A binder for this site on a CBS domain-containing protein from Bacillota had to cover chemically unlike surfaces: a helical stretch of small, nonpolar and polar side chains, a group of arginines, and strands bearing hydrophobic residues. The problem was to bury nonpolar surface while finding partners for the charges beside it. All structures and binding effects described here were computed, not measured.

Target sequence: MVHHKKVRDVMIPLADYATVGEDATLKDAIEVMRRALTRAKGDTYIRCLLVLDKEQQPRGILTLRDLIRAIEPGFADPQKLAETIQWAASKPEFGWDKFFDEQQARERTRKTVKDVMRQVKLITVEADAPLLHAAFLMVKHNIGRLPVTEGDRVVGMVRLNEVFMEITGAVTA

Starting design, a 78-residue minibinder: GYSIYKAIQMLTDILIKLNRKLRELEEKGEENSEEYKQIKREKDEVGDSIKSLLERLQHELEKEDLSDFVSPEEFEEQ

The two are predicted to dock like this:
Amino acid sequence: MVHHKKVRDVMIPLADYATVGEDATLKDAIEVMRRALTRAKGDTYIRCLLVLDKEQQPRGILTLRDLIRAIEPGFADPQKLAETIQWAASKPEFGWDKFFDEQQARERTRKTVKDVMRQVKLITVEADAPLLHAAFLMVKHNIGRLPVTEGDRVVGMVRLNEVFMEITGAVTA
Amino acid sequence: GYSIYKAIQMLTDILIKLNRKLRELEEKGEENSEEYKQIKREKDEVGDSIKSLLERLQHELEKEDLSDFVSPEEFEEQ
Repeated sequence: MVHHKKVRDVMIPLADYATVGEDATLKDAIEVMRRALTRAKGDTYIRCLLVLDKEQQPRGILTLRDLIRAIEPGFADPQKLAETIQWAASKPEFGWDKFFDEQQARERTRKTVKDVMRQVKLITVEADAPLLHAAFLMVKHNIGRLPVTEGDRVVGMVRLNEVFMEITGAVTA
Repeated sequence: GYSIYKAIQMLTDILIKLNRKLRELEEKGEENSEEYKQIKREKDEVGDSIKSLLERLQHELEKEDLSDFVSPEEFEEQ
């Protein structure tokens, strides 16, 4: 019965979720994101990484667009992109390959995750909380996923997808 | 609905046309004409509009990227 389910019963364990340490390099974060995108076939689509400290507490979010902007501002930084568009519009031919400096992009991957991550307040839920409490929090805060904790440590992620599947499975059986 | 993407595309097309007109006048040696000066002012205004739209687009995309973790209302309140 769905009201007896705990969050831990349906969560994605931390080992299976895309996370990165705040002190990791952007190179490490990019590798994590690349693996997550390779595995994403609908059910595991990832637009961002959860950023954790050394004690597995949530520190922030690092998006795919944040990573791109950090290594190549000319494609994702609005000010730089506007300059690029104006320059390109002045030319009879346009080649985007001239705006990607591979050496400089490689140097930028040495920055740390905390230098570029978004520091946002995350709503979390205890692993032993009822699953319907996670559903309530998602509706109350209008959000689709919650880090799952044991005390202050993140141990997984629960998504609206898992909540939907459990609730609707119970009422359509 | 009219989107920010389409507005940027339209302004970029205008910018291309303005640059073509500027090059034609330059080939005629008319860089000091009032027509040339007016087209340069229009070009600057279009460039500013493209920048403003890109800033708004980035804001909306960031809000969407974070929407699983931060409600749109909380994002705007930051």

The binder's first helix lay against the target's Gln86, Ala89 and Ser90. Its second helix ran from the target's Ile85 toward Arg65, Arg69 and Arg118, and the following loop reached the strands. Each design was made from, and compared with, the best so far, called the incumbent.

## Design 1: Pro72 to Ser

In the Pro72 to Ser variant, predicted recognition of the target was poorer. Pro72, in the binder's third helix, had only grazed the target's Asn142, and the variant could not be placed reliably. So small a contact explained little; proline's rigidity may have mattered more.

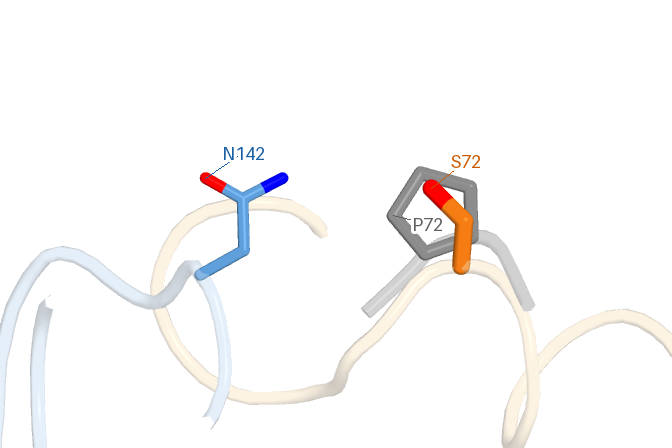
Pro72 to Ser near the target's Asn142, with the old side chain gray, the new one orange and target residues blue. In every panel, a dashed line is a polar contact in that particular model; the discussion ignores those that don't recur across predictions.

## Design 2: Gly47 to Phe, Leu61 to Glu

Engineered together into the incumbent's second helix, Gly47 to Phe and Leu61 to Glu tightened modelled binding. Where glycine had scarcely reached the target's Gln86, the phenyl ring covered Ala82, Glu83 and Gln86. Glu61 kept leucine's contact with the target's Arg65 and added a salt bridge to it. Elsewhere, the binder's Lys43 met Gln86 and its Asp65 paired with the target's Arg47. Either replacement could have accounted for the gain, and both were carried forward.

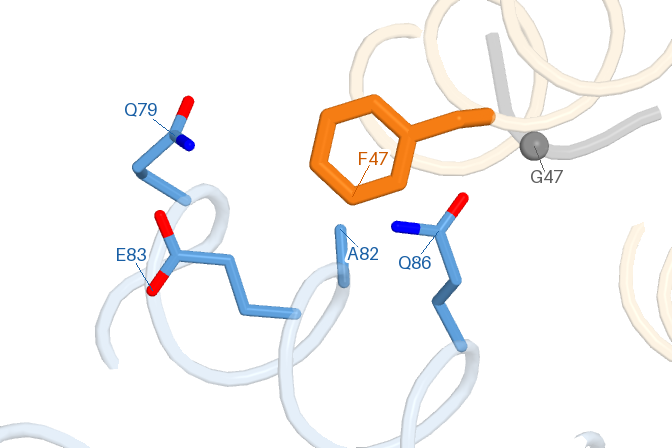
Gly47 to Phe beside the target's Gln79, Ala82, Glu83 and Gln86.

## Design 3: Gln58 to Tyr

The predicted effect of Gln58 to Tyr was to strengthen binding. Glutamine, in the second helix, had touched only the target's Pro78. Tyrosine also lay against Arg69, Asp77 and Leu81 and hydrogen-bonded to the backbone of the target's Phe75, so a broad ring with a polar tip apparently suited this spot. The target's Arg69 switched its salt bridge from the binder's Glu62 to Glu61. This design became the incumbent.

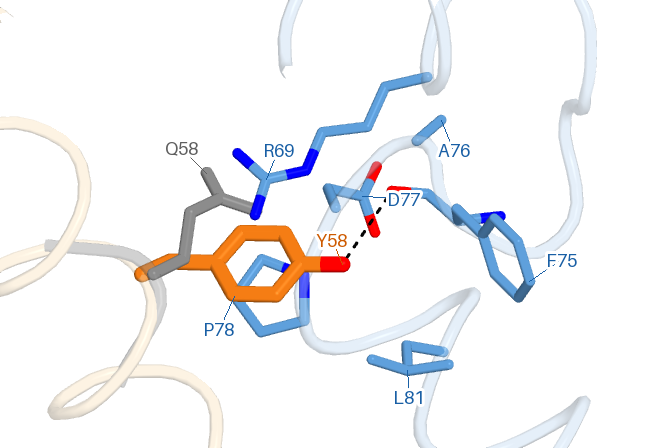
Gln58 to Tyr among the target's Arg69, Phe75, Asp77, Pro78 and Leu81.

## Design 4: Arg23 to Lys, Ile50 to Leu

Computed binding after Arg23 to Lys and Ile50 to Leu was essentially unchanged. In the first helix, lysine gave up arginine's marginal contact with the target's Ser90 and Pro92. In the second, leucine met the target's Ala82 and Ile85 as its isomer had, although the binder's Leu15 lost touch with Ala89. Neither conservative replacement was kept.

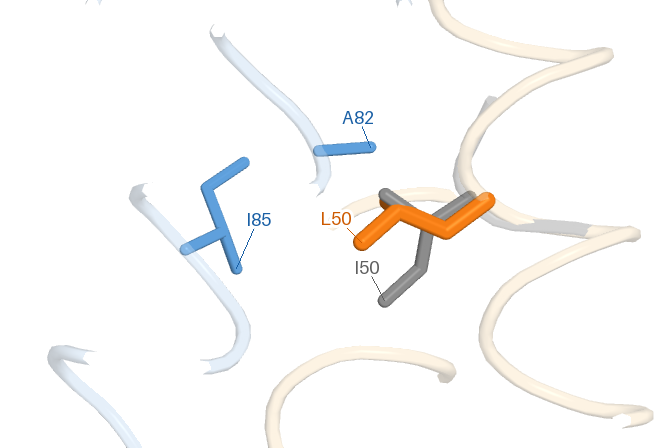
Ile50 to Leu against the target's Ala82 and Ile85.

## Design 5: Asp68 to Gly

The Asp68 to Gly variant was predicted to recognize the target less well. This loop position retained its backbone hydrogen bonds to the target's Gly144 and Arg145, but lost the side-chain packing and salt bridge with Arg145. The carboxylate probably mattered, though glycine may also have loosened the loop.

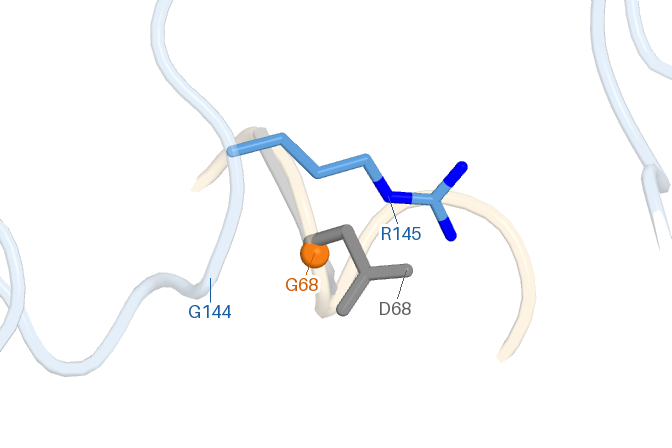
Asp68 to Gly next to the target's Gly144 and Arg145.

## Design 6: Asn19 to Phe

Introduced into the first helix, Asn19 to Phe preserved predicted binding. Asparagine had hydrogen-bonded to the backbone of the target's Ala89 and touched Ser90. Phenylalanine rested on Gln86, Ala89 and Ser90, while the binder's Ile50 lost contact with Ala82. Wider packing seemingly just offset the losses, and the incumbent stood.

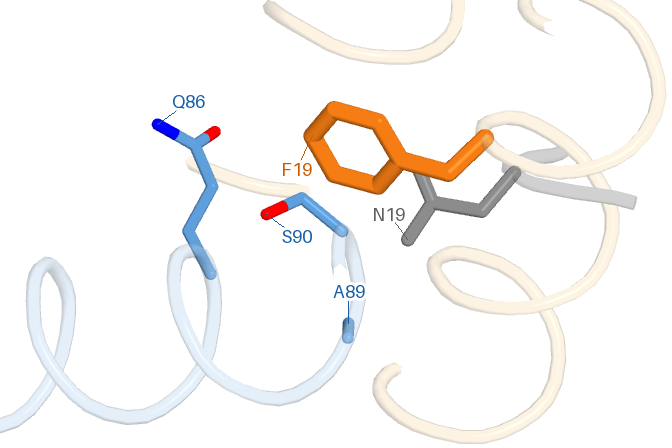
Asn19 to Phe over the target's Gln86, Ala89 and Ser90.

## Design 7: Ile8 to Thr, Tyr58 to Phe

What Ile8 to Thr and Tyr58 to Phe did to modelled binding was weaken it. Threonine lost the first helix's faint contact between position 8 and the target's Ile85. Phe58 stayed among the target's residues from Phe75 to Leu81, but no longer met Arg69 and had no hydroxyl for the backbone hydrogen bond. That loss was a plausible cause, though the replacements were not separated.

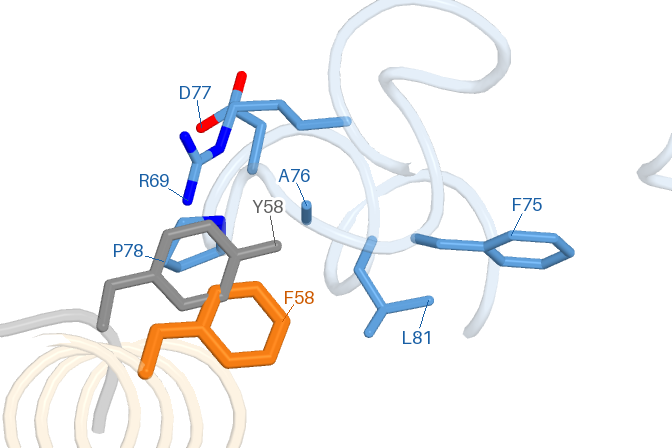
Tyr58 to Phe with the target's Arg69, Phe75, Ala76, Asp77, Pro78 and Leu81.

## Design 8: Tyr58 to Gln, Glu61 to Pro

Binding after Tyr58 to Gln and Glu61 to Pro was predicted to be greatly reduced. No dependable binding geometry emerged. Glutamine had already ranked below tyrosine here, and proline removed the charge that paired with the target's Arg65 and Arg69. Lacking a backbone NH, proline may also have distorted the second helix.

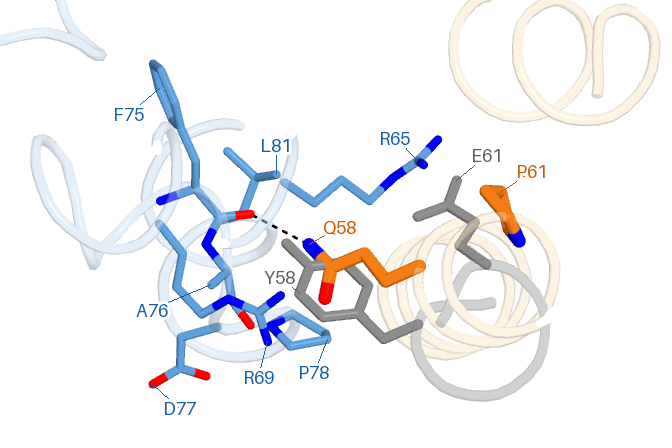
Tyr58 to Gln and Glu61 to Pro near the target's Arg65, Arg69, Phe75 and Pro78.

## Design 9: Val70 to Ile

In the Val70 to Ile variant, computed recognition was intact. Both branched side chains reached from the binder's loop to the target's Val120. The extra methylene found no new partner, and valine was retained.

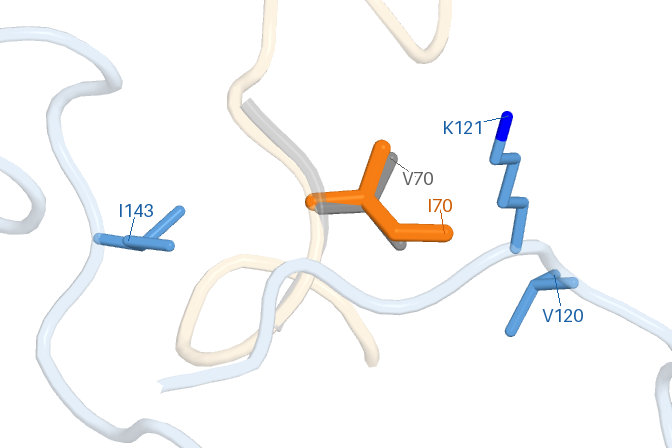
Val70 to Ile near the target's Val120, Lys121 and Ile143.

## Design 10: Phe69 to Trp

Built into the incumbent's loop, Phe69 to Trp maintained modelled binding. Phenylalanine had nestled among the target's Cys48, Ile61, Leu122, Arg145 and Met157; tryptophan kept these neighbours and extended to Tyr17 and Leu50. This largely hydrophobic pocket appeared to accept a bigger ring without rewarding it, so Phe69 stayed.

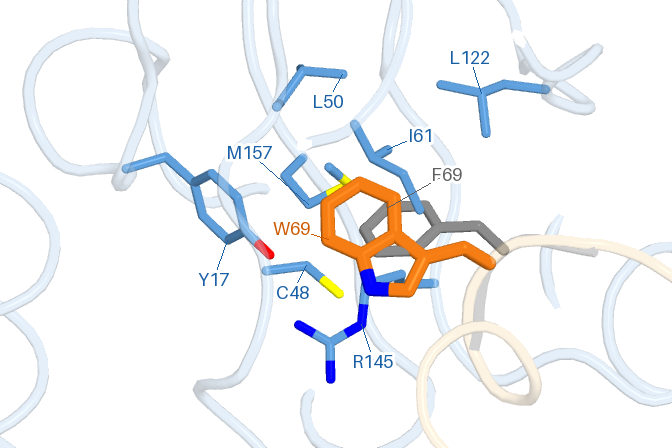
Phe69 to Trp amid the target's Tyr17, Cys48, Leu50, Ile61, Leu122, Arg145 and Met157.

## Design 11: Ile8 to Tyr, Tyr58 to Trp

The computed effect of Ile8 to Tyr and Tyr58 to Trp was to weaken binding severely. Tyr8 settled against the target's Ile85, which the binder's Ile50 no longer touched. Trp58 lay against the target's Arg65, Arg69, Phe75 and Ala76, abandoning Asp77, Pro78, Leu81 and the backbone hydrogen bond. The binder's Glu62 took Arg69 from Glu61 but came near the like-charged Asp66 of the target, and the binder's Asn19 lost its hydrogen bond. Added bulk at either position may have shifted the fit.

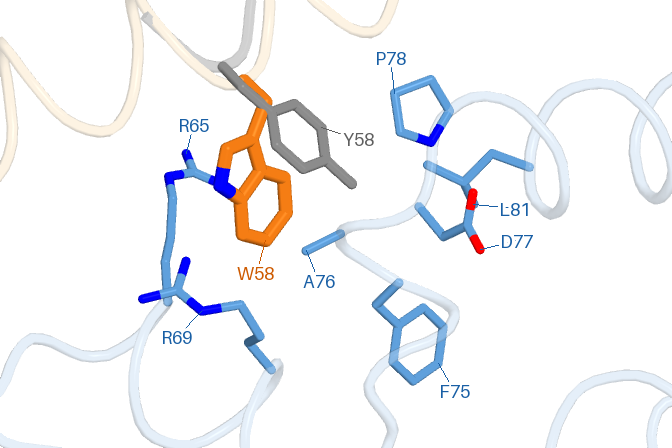
Tyr58 to Trp with the target's Arg65, Arg69, Phe75, Ala76 and Pro78.

## Design 12: Glu64 to Gln

Predicted binding after Glu64 to Gln was reduced. Glutamate, late in the second helix, had merely brushed the target's Arg47, and glutamine made no lasting contact. The contacts alone hardly explained this, but a negative charge may have helped at a distance on so arginine-rich a surface.

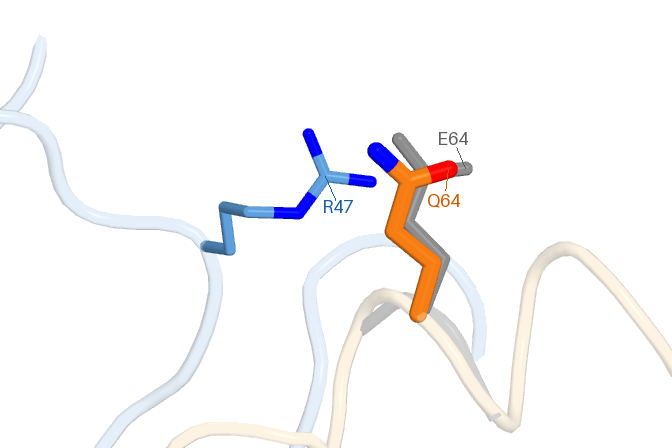
Glu64 to Gln near the target's Arg47.

## Design 13: Leu66 to Glu, Phe69 to Leu

With Leu66 to Glu and Phe69 to Leu, modelled recognition was far poorer. Glu66, at the end of the second helix, kept leucine's contacts with the target's Ile61 and Arg118 and formed a salt bridge to the latter. Leu69 retained Arg145 and Met157 but fell short of Cys48, Ile61 and Leu122. The target's Arg69 again passed from the binder's Glu61 to Glu62. An underfilled pocket, a charge against Ile61, or both probably outweighed the new ion pair.

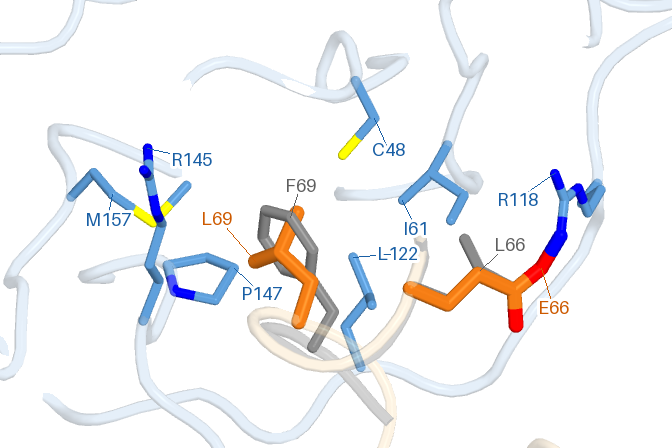
Leu66 to Glu and Phe69 to Leu by the target's Cys48, Ile61, Arg118, Leu122, Arg145 and Met157.

## Design 14: Phe69 to Asp

Placed alone in the incumbent, Phe69 to Asp sharply loosened predicted binding. The model found no convincing placement for the binder. Although the target's Arg145 offered a countercharge, a short carboxylate was presumably costly to bury and unable to fill the space the ring had occupied.

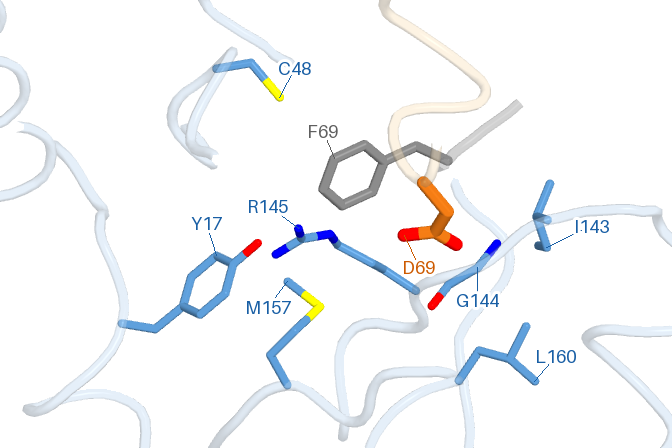
Phe69 to Asp, laid onto the earlier design's pose, near the target's Cys48, Arg145 and Met157.

## Design 15: Leu66 to Ala

Leu66 to Ala was computed to weaken binding greatly. Leucine had spanned the target's Ile61 and Arg118, whereas alanine only skimmed Ile61. The binder's own Phe75 now met Arg118, its Tyr58 traded Arg69 for Ala76, and its Glu62 replaced Glu61 as Arg69's partner. These adjustments apparently could not make up for the lost hydrophobic packing.

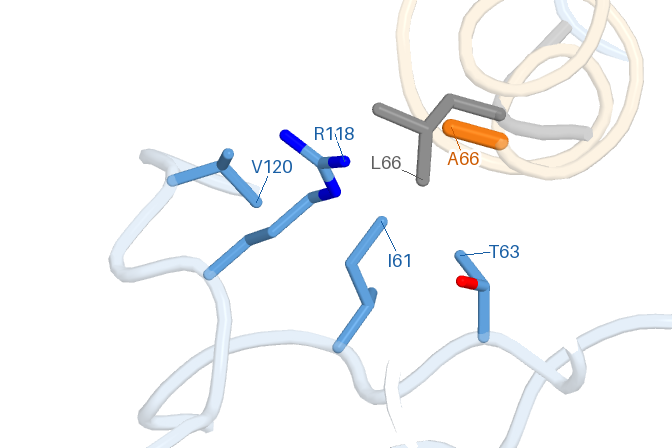
Leu66 to Ala beside the target's Ile61, Thr63, Arg118 and Val120.

## Design 16: Glu62 to Asp

Modelled binding after Glu62 to Asp was improved. Glutamate, in the second helix, had paired with the target's Arg118; the shorter aspartate kept that bridge and also engaged Arg69. Unlike Glu62 in earlier variants, it did so while the binder's Glu61 held Arg69 too, which may explain the gain. The replacement was adopted.

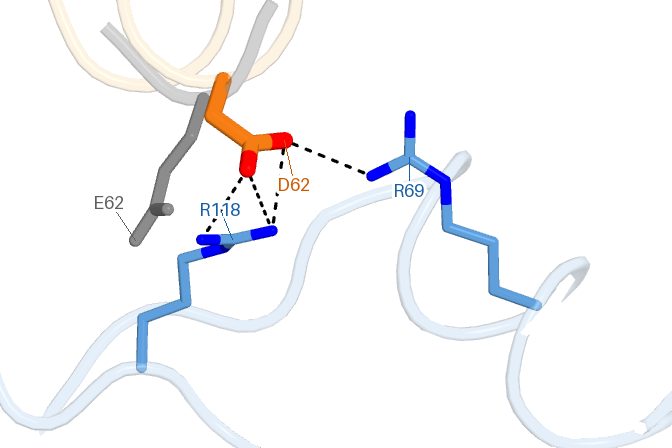
Glu62 to Asp with the target's Arg69 and Arg118.

## Recognition at this site

The best design carried Gly47 to Phe, Gln58 to Tyr, Leu61 to Glu and Glu62 to Asp. It was predicted to bind far better than the start, through a confidently modelled interface.

Final sequence: GYSIYKAIQMLTDILIKLNRKLRELEEKGEENSEEYKQIKREKDEVFDSIKSLLERLYHEEDKEDLSDFVSPEEFEEQ

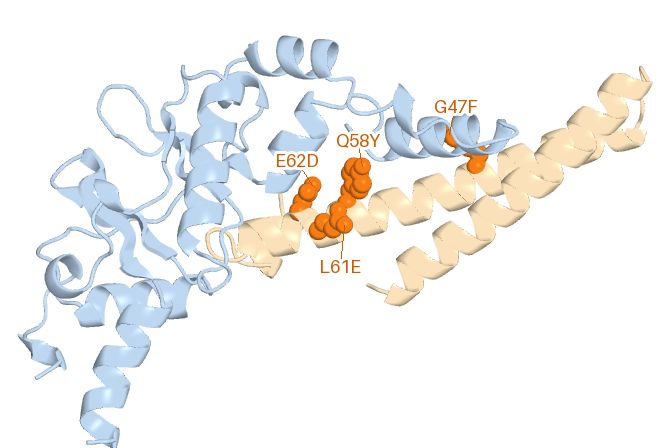
The final complex, with the target pale blue, the binder pale orange and side chains that differ from the start as orange spheres.

The predictions favored an aromatic ring at binder position 69, either Phe or Trp, in the pocket around the target's Ile61, Leu122 and Met157, with leucine beside it at 66. At 58 they favored tyrosine, combining packing near the target's Pro78 with a backbone hydrogen bond. Phe47 and Glu61 helped as a pair. Around the target's arginines, acidic binder residues were preferred: Asp62 between Arg69 and Arg118, Asp68 at Arg145, and Glu64 near Arg47. Binder positions 19, 23, 50 and 70 tolerated the alternatives tried.

The predictions argued against a small or charged residue at 69, trimming Leu66, neutralizing Glu64 or Asp68, and exchanging Pro72 for serine. Proline at 61, tryptophan or phenylalanine at 58, and glutamate at 66 appeared only alongside other replacements, but each belonged to a design predicted to bind more weakly.